# Side-chain replacements in an antibody Fv against a Bacilli RNA-binding protein

The target is an RNA-binding protein from Bacilli: MKTHYLKIAPIFYRDVVSGKKKFEIRVNDRNFLEGDHLILHEYENGEYTGNEVEVLVTYIPDFPLPDDYVVMGIELYKEESQ

The starting Fv, with VH and VL each numbered sequentially: VH: DVQLQESGPSLVKPSQTLSLTCSVTGDSITSGIWSWIRKFPGNRLEYMGYVYDRESTNYNPSLKSRISITRDTSKNQYYLDLNSVTTEDTATYYCANLRDGYWGQGTLVTVSA VL: DIVLTQSPATLSVTPGNSVSLSCRASQSIDDLLHWYQQKSHESPRLLIKFASALESGIPSRFSGSGSGTDFTLSINSVETEDFGMYFCQQIYDDNYTFGGGTKLEIK

Here is the predicted structure of the unmutated complex.
């Protein structure tokens, strides 16, 4: 399991947090794997807003995309309850 | 007000296991990544590893054969075990949550015969 | 392993002057680099996240720049409380390695 920090625009950030956006499309410069975590940091106009959300990579299709892009199925990560 | 505090022996003999505890107050260790870092004489920092949700861990490859990081969520504590220590393991040991920027005060552990 | 090389190892400066500290990564790490300050007998203090985002409570005389492999921490008009160690740390890979540090000392 690895954790990856990624930027996300505010409109997509809101859709991930609401559960509407259940995927990410990225250049696979990190060798993303199923079971990895993404820390999506909201980024607008060259600045980080301070908001972030963690998601779990649940599915990566075995389907080649141009320019080394990958599609990742994601779900909001729910940490262990105490 | 999140606080981390290291505890454990200040002196360990060569070949023994160095065991430290990080006690966390003000936040639950069930969420986040909980790390150990050490600072050698001469001011070099070394990232040692972390424990995460469901006891998932990641270790610095240079230590992987002798390090264990564990947690006890009921006590809100996490632990470092470093096996087979030598004098080169003399350092100040920090527990930290790097994502949120919280560090313990550090504890000096001297490895000496 | 991602290796971070900081230079210079020691930097002597008269208060009031400005300095720049370098951190170079062995591979591209985008902007996924943090800067820490550590004064004698203190824990490290996070100064800058993501190469350039100044942490709350850190004086505006600190700034960071860079992306890819070359990163710079700048201190405009160094003050006496700024002397100490400065470390970069990469968060691109989750073996969160530190650079070797730069000691900032009074000239």
């Amino acid at each position: 399991m690895k954790t990856h920090y990624l930027k996300i625009a505010p409109i997509f950030y809101r859709d991930v947090v609401s559960g509407k956006k259940k995927f990410e499309i990225r250049v696979n410069d990190r060798n993303f794997l199923e079971g990895d975590h993404l820390i999506l940091h909201e980024y607008e106009n060259g600045e980080y807003t301070g908001n972030e959300v963690e998601v779990l990579v649940t599915y990566i299709p075995d389907f080649p995309l141009p320019d080394d892009y990958v599609v990742m199925g994601i779900e909001l990560y729910k940490e262990e309850s105490q | 007000d999140v606080q981390l505090q290291e505890s454990g022996p200040s002196l360990v003999k060569p070949s023994q296991t160095l065991s430290l505890t990080c006690s966390v107050t003000g936040d639950s260790i069930t969420s986040g990544i909980w790390s150990w870092i050490r600072k050698f004489p001469g001011n070099r920092l070394e990232y040692m590893g972390y424990v995460y949700d469901r006891e998932s861990t990641n270790y610095n490859p240079s230590l992987k054969s002798r390090i264990s990081i564990t947690r006890d969520t009921s006590k809100n504590q996490y632990y470092l075990d470093l096996n087979s220590v030598t004098t080169e393991d003399t350092a100040t040991y920090y527990c930290a949550n790097l994502r949120d920027g919280y560090w313990g005060q550090g504890t000096l552990v001297t490895v000496s015969a | 392993d991602i290796v971070l090389t900081q230079s210079p190892a020691t930097l002597s400066v008269t208060p009031g002057n400005s300095v720049s500290l370098s951190c170079r990564a062995s591979q591209s790490i985008d902007d996924l680099l943090h800067w820490y300050q550590q004064k004698s007998h203190e824990s490290p203090r996070l100064l800058i996240k993501f190469a350039s985002a100044l942490e709350s409570g850190i004086p505006s005389r600190f700034s960071g720049s860079g992306s890819g492999t070359d990163f710079t921490l700048s201190i405009n008009s160094v003050e006496t409380e700024d002397f100490g160690m400065y470390f970069c740390q990469q968060i691109y890979d989750d073996n969160y390695t530190f650079g070797g540090g730069t000691k900032l000392e009074i000239k």

All structures and binding effects here are model predictions, and experiments might show otherwise.

1. The first variant combines VH S31N, VH Y52R and VL I91L. VH S31 hydrogen-bonds to target E79, VH Y52 contacts target M1, H37, E54 and Y77, and VL I91 rests on target Y5. The variant shows improved predicted binding and becomes the current lead. VH R52 forms a salt bridge with target E54 and hydrogen-bonds to T3, VH N31 reaches the target E80 backbone, and VL L91 stays on Y5. The new charge pairing plausibly helps, though no replacement is isolated.

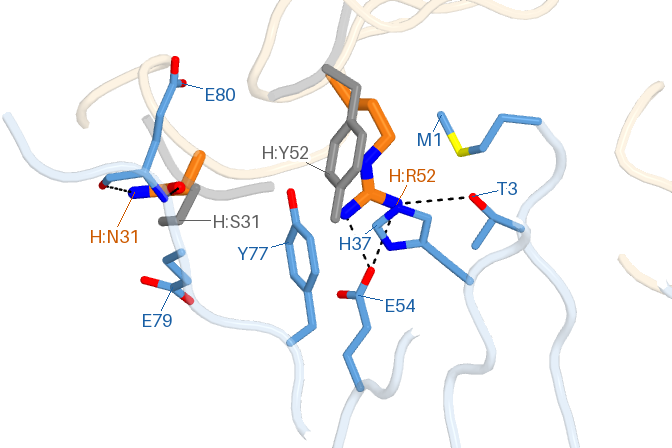
VH Y52R and S31N near target T3, H37, E54, E79 and E80, with old side chains gray, new ones orange and target residues blue. Dashes in these pictures mark polar contacts in a single prediction; the discussion ignores those that don't recur across predictions.

2. VH N31R, VH R52Y and VL L32V replace residues touching target E79 and E80; T3, H37 and E54; and Y5, respectively. Per the model, the combination probably lowers predicted affinity sharply. No reliable binding mode emerges. Tyrosine gives up the E54 charge pair, but the starting design accommodates it, so the other replacements may contribute.

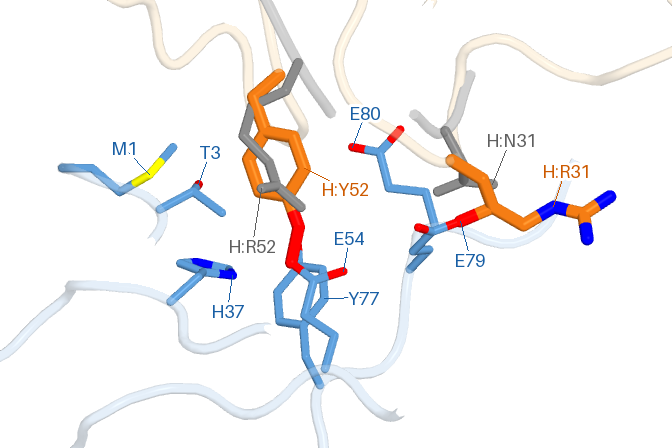
VH R52Y and N31R with target H37, E54, E79 and E80.

3. Next come VH D53N, VL D30E and VL Y92I. VH D53 contacts target Y77 and E80, VL D30 pairs with target R30, and VL Y92 lies against target D29 and R30. Judged against the current lead, the variant's predicted hold is looser. VL E30 keeps its salt bridge, but VH N53 and VL I92 lose the hydrogen bonds to target Y77 and D29, respectively, which may explain the decline.

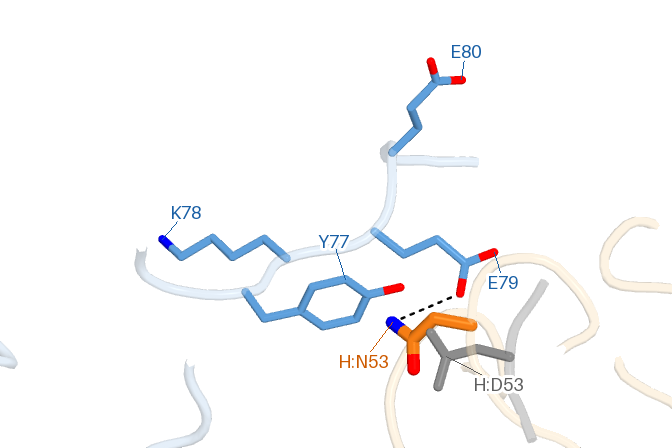
VH D53N beside target Y77 and E80.

4. VH R52N alone shortens and neutralizes the CDR-H2 residue that bridges to target E54 and touches T3 and H37. This variant is predicted to bind less favorably than the current lead. Asparagine makes no lasting contact, and nearby VH hydrogen bonds to the backbone of target K78 and E80 disappear. The site apparently rewards arginine's reach and positive charge.

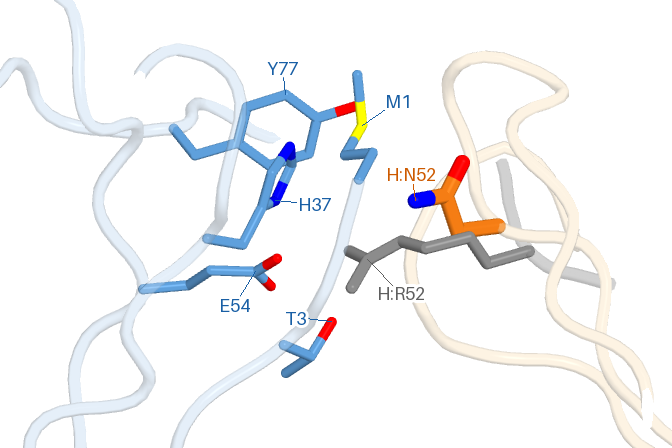
VH R52N with target T3, H37 and E54.

5. VH R52Q accompanies VL D93R and D94T. VH R52 pairs with target E54, VL D93 pairs with target K2, and VL D94 touches K2 and the T3 backbone. The predicted effect is a probable severe impairment, with no dependable placement of the Fv. Removing complementary charges from both chains, while introducing arginine near target K2, is a plausible cause.

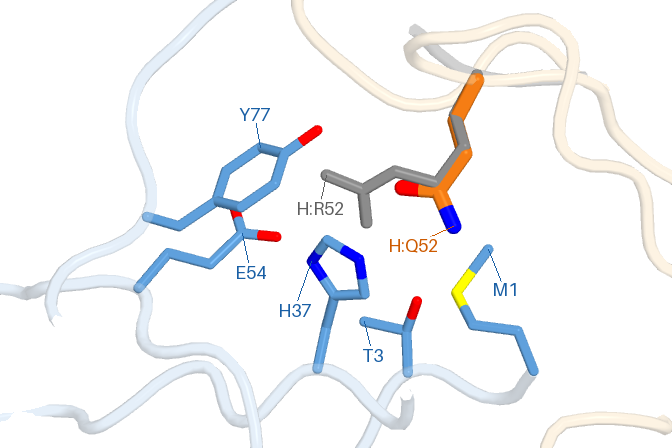
VH R52Q, laid onto the earlier design's pose, with target T3, H37 and E54.

6. VH N31A trims a CDR-H1 residue that leans on target E79 and hydrogen-bonds to the E80 backbone. The variant shows essentially unchanged predicted binding, and the current lead stands. Alanine still touches E79 without the hydrogen bond, suggesting that this bond contributes little.

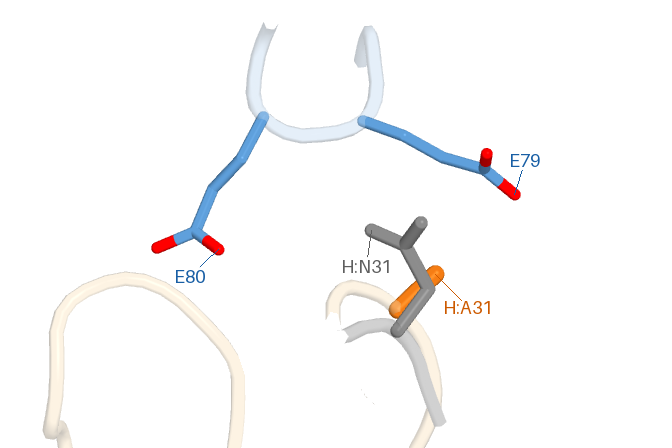
VH N31A beside target E79 and E80.

7. VH I33E puts an acid in place of a CDR-H1 residue that only grazes target T3. Per the model, the replacement probably boosts affinity, and this variant becomes the current lead. Glutamate also just brushes T3, while a close approach between VH E55 and target E80, both acidic, disappears. VH Y50 loses its hydrogen bond to target T3, and VH R52 its packing on target H37. The contacts do not clearly explain the gain.

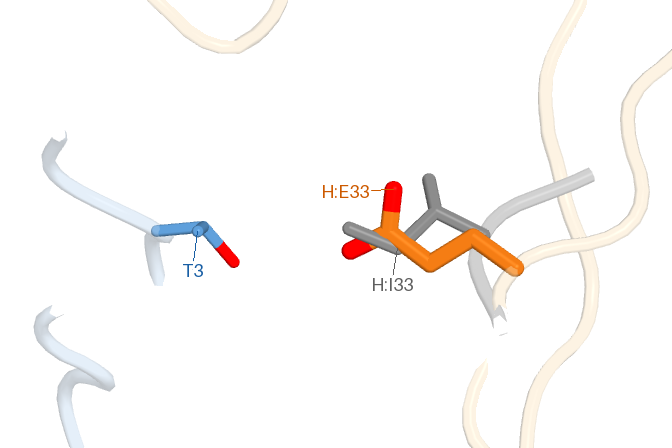
VH I33E beside target T3.

8. VL L91E, Y92R and D94Y alter CDR-L3. These positions touch target Y5; D29 and R30; and K2 and T3, respectively. Against the current lead, the predicted hold is far looser, and the model finds no convincing arrangement. A carboxylate against the target Y5 ring and an arginine facing target R30 could both be unfavorable.

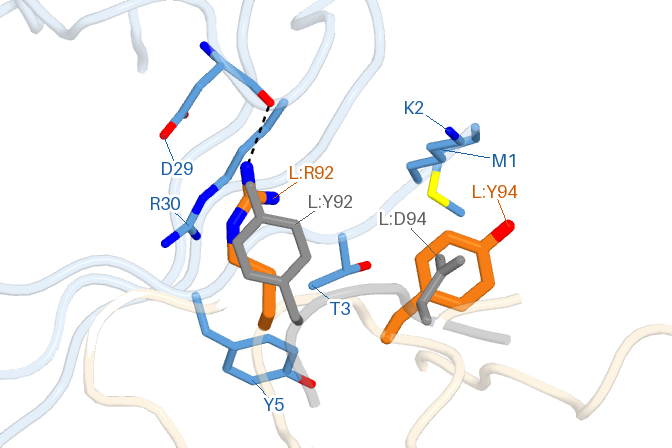
VL D94Y and Y92R with target K2, T3, D29 and R30.

9. VH Y50I and R99Y join VL Y92K. VH Y50 skims target T3, VH R99 contacts target Y5 and I39 and pairs with E54, and VL Y92 meets target D29 and R30. The variant is predicted to bind far less favorably than the current lead. Its position on the target is uncertain. Losing the CDR-H3 salt bridge and placing lysine near target R30 are likely, but unseparated, costs.

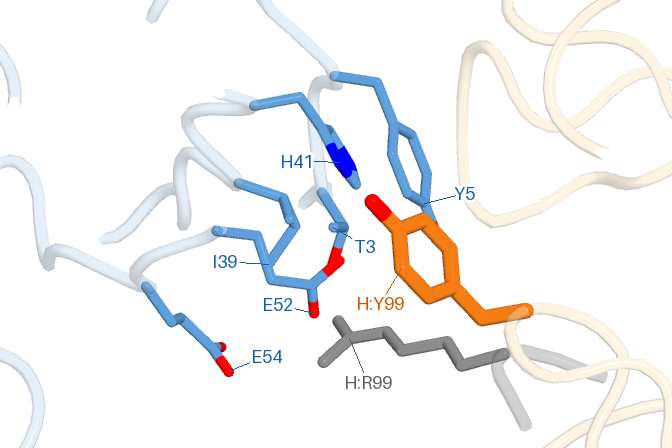
VH R99Y, laid onto the earlier design's pose, with target Y5, I39 and E54.

10. VH S56D comes with VL Y92F and Y96F. VH S56 and VL Y96 lightly touch target M1 and Y5, respectively, while VL Y92 hydrogen-bonds to the target D29 backbone and lies on R30. The prediction is a probable impairment. VH D56 packs against M1 and VL F92 stays on R30, but the D29 bond, the VL 96 contact and the salt bridge from VL D93 to target K2 vanish. The tyrosine hydroxyls may therefore matter.

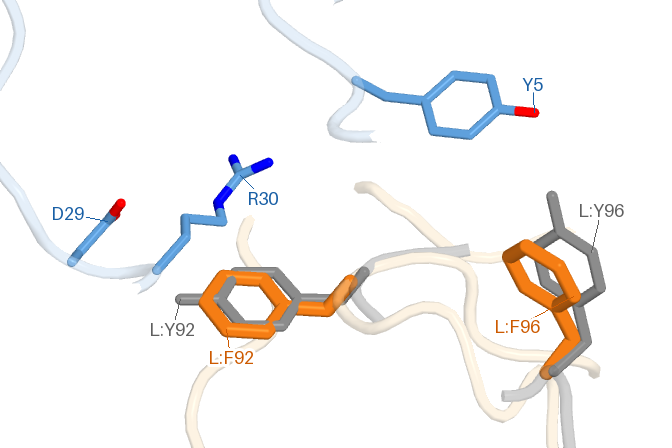
VL Y92F and Y96F with target Y5, D29 and R30.

11. VH R52L, VH S56G and VL D94Q replace residues contacting target E54; M1; and K2 and T3, respectively. The variant shows greatly reduced predicted binding. VL Q94 preserves the hydrogen bond to the T3 backbone, VH G56 loses contact, and VH L52 settles against M1. Several VH contacts with target E80 also go. Leucine's nonpolar packing probably cannot compensate for the missing E54 salt bridge.

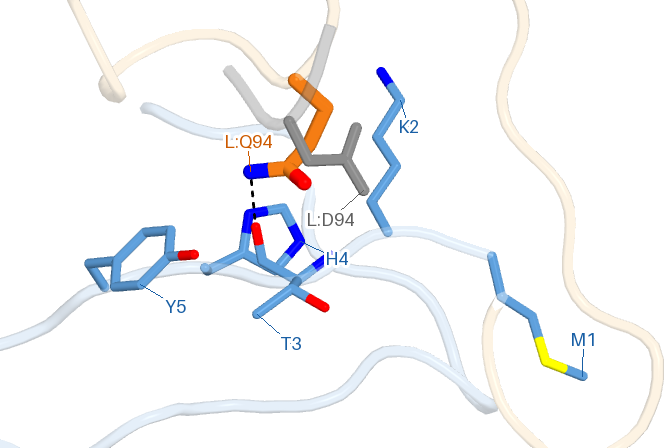
VL D94Q with target K2 and T3.

12. VL Y92A, D94E and Y96G change positions touching target D29 and R30; K2 and T3; and, marginally, Y5. Per the model, they probably lower affinity substantially. The VL A92 backbone hydrogen-bonds to target Y5 and R30, and VL E94 to T3, but VL G96 makes no stable contact and VL D93 releases target K2. The new bonds seemingly cannot offset the loss of aromatic bulk and charge pairing.

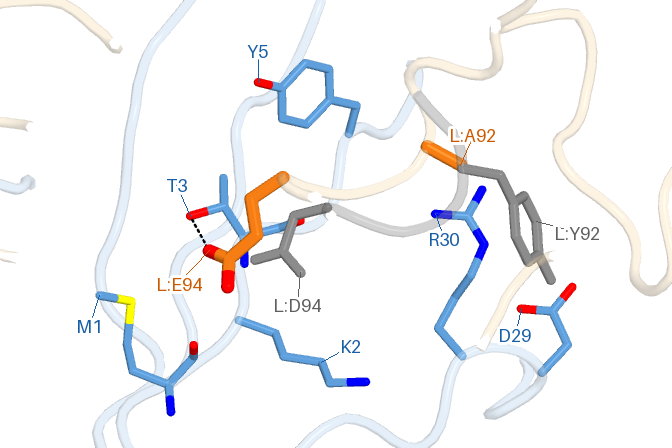
VL D94E and Y92A with target K2, T3, Y5 and R30.

13. VH N31L and G101Q accompany VL F50Y. VH N31 touches target E79 and E80, VH G101 has no persistent contact, and VL F50 sits against target Y5, H41 and Y48. The variant's predicted hold is firmer, making it the current lead. VL Y50 retains the ring packing and adds a hydrogen bond to target E52. VH L31 lies on target Y77 and E79, the VH G32 backbone bonds to Y77, and VH Q101 stays out of contact. Either the added hydroxyl or the shift toward Y77 could be responsible.

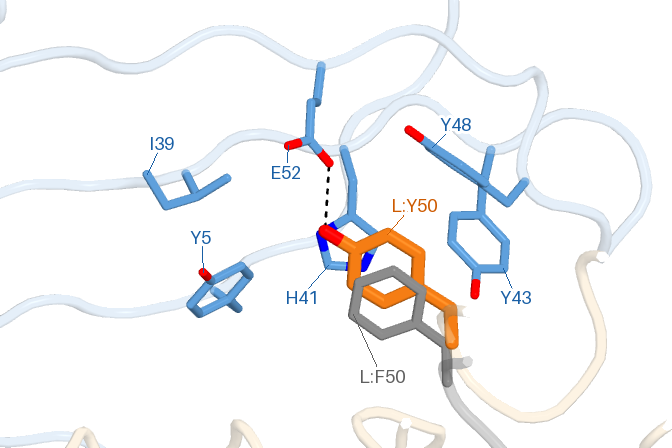
VL F50Y with target Y5, H41, Y48 and E52.

14. VH T30K and R99L join VL Y96M. VH T30 has no regular partner, VH R99 now pairs with target E52 and E54 while lying on Y5 and I39, and VL Y96 rests on target Y5. Modelled binding is far less favorable than for the current lead, with no trustworthy binding geometry. Leucine cannot pair with the target glutamates, a likely part of the loss.

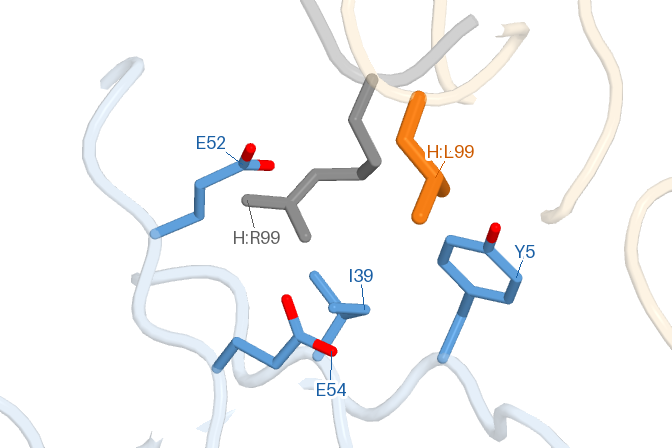
VH R99L with target Y5, I39, E52 and E54.

15. VL Y96K alone exchanges the ring resting on target Y5 for a flexible cation. The predicted result is a probable impairment. Lysine finds no steady partner, VH R99 loses its Y5 packing, and VL D93 leaves target K2, although VL D30 gains a salt bridge with target R30. The tyrosine may support neighboring contacts as well as its own.

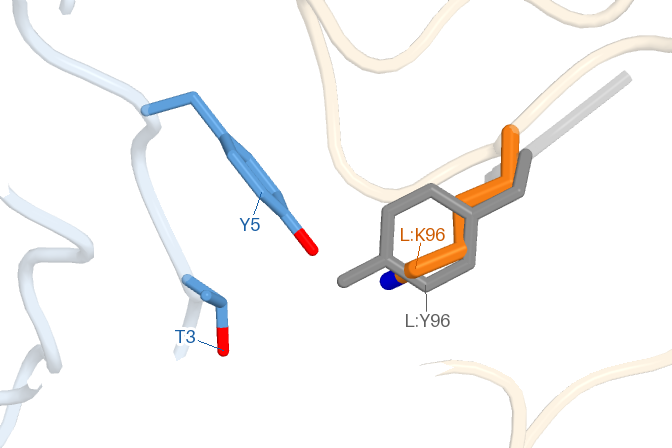
VL Y96K with target T3 and Y5.

16. VH R99N, VL L32A and VL Y92L shrink residues contacting target Y5, I39, E52 and E54; Y5; and R30, respectively. The variant shows much weaker predicted binding, and no credible complex emerges. Lost charge pairing and thinner packing around target Y5 probably act together.

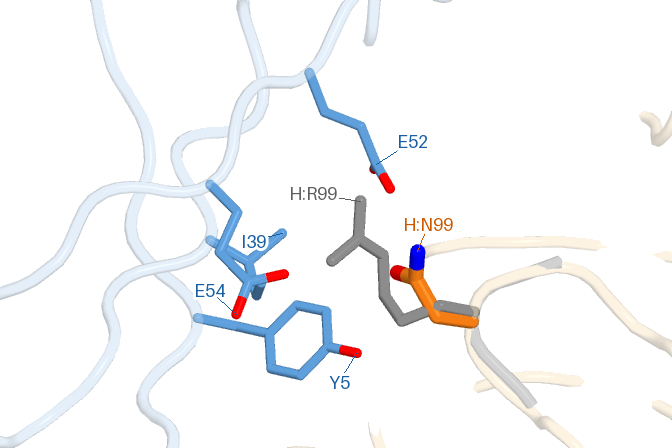
VH R99N, laid onto the earlier design's pose, with target Y5, I39, E52 and E54.

The best design overall is variant 13, carrying VH S31L, I33E, Y52R and G101Q with VL F50Y and I91L. Its predicted binding is far better than the starting design's, and its interface is modelled with confidence.

Its sequence: VH: DVQLQESGPSLVKPSQTLSLTCSVTGDSITLGEWSWIRKFPGNRLEYMGYVRDRESTNYNPSLKSRISITRDTSKNQYYLDLNSVTTEDTATYYCANLRDQYWGQGTLVTVSA VL: DIVLTQSPATLSVTPGNSVSLSCRASQSIDDLLHWYQQKSHESPRLLIKYASALESGIPSRFSGSGSGTDFTLSINSVETEDFGMYFCQQLYDDNYTFGGGTKLEIK

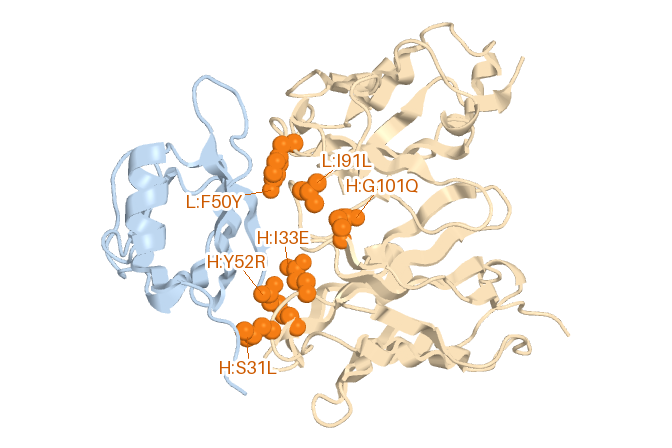
The whole final complex, with the target pale blue, the Fv pale orange and side chains that differ from the start as orange spheres.

For this target, the predictions favor arginines at VH 52 and 99, facing the acidic strand residues E52 and E54. They favor nonpolar and aromatic packing around target Y5, supplied by VL L32, Y50, L91 and Y96, with VL Y50 also bonding to target E52. Aspartates at VL 31, 93 and 94 complement target K7 and K2, and VL Y92 covers target R30. Glutamate is favored over isoleucine at VH 33, where it hydrogen-bonds to target T3 in the final model. VH L31 and D53 meet target Y77, though position 31 appears fairly tolerant.

The predictions disfavor neutralizing either VH arginine, stripping the CDR-L3 tyrosines, or placing positive charge near target K2 and R30. Among these losses, only VH R52N and VL Y96K are tested alone, so the other preferences rest on combined replacements and modelled contacts.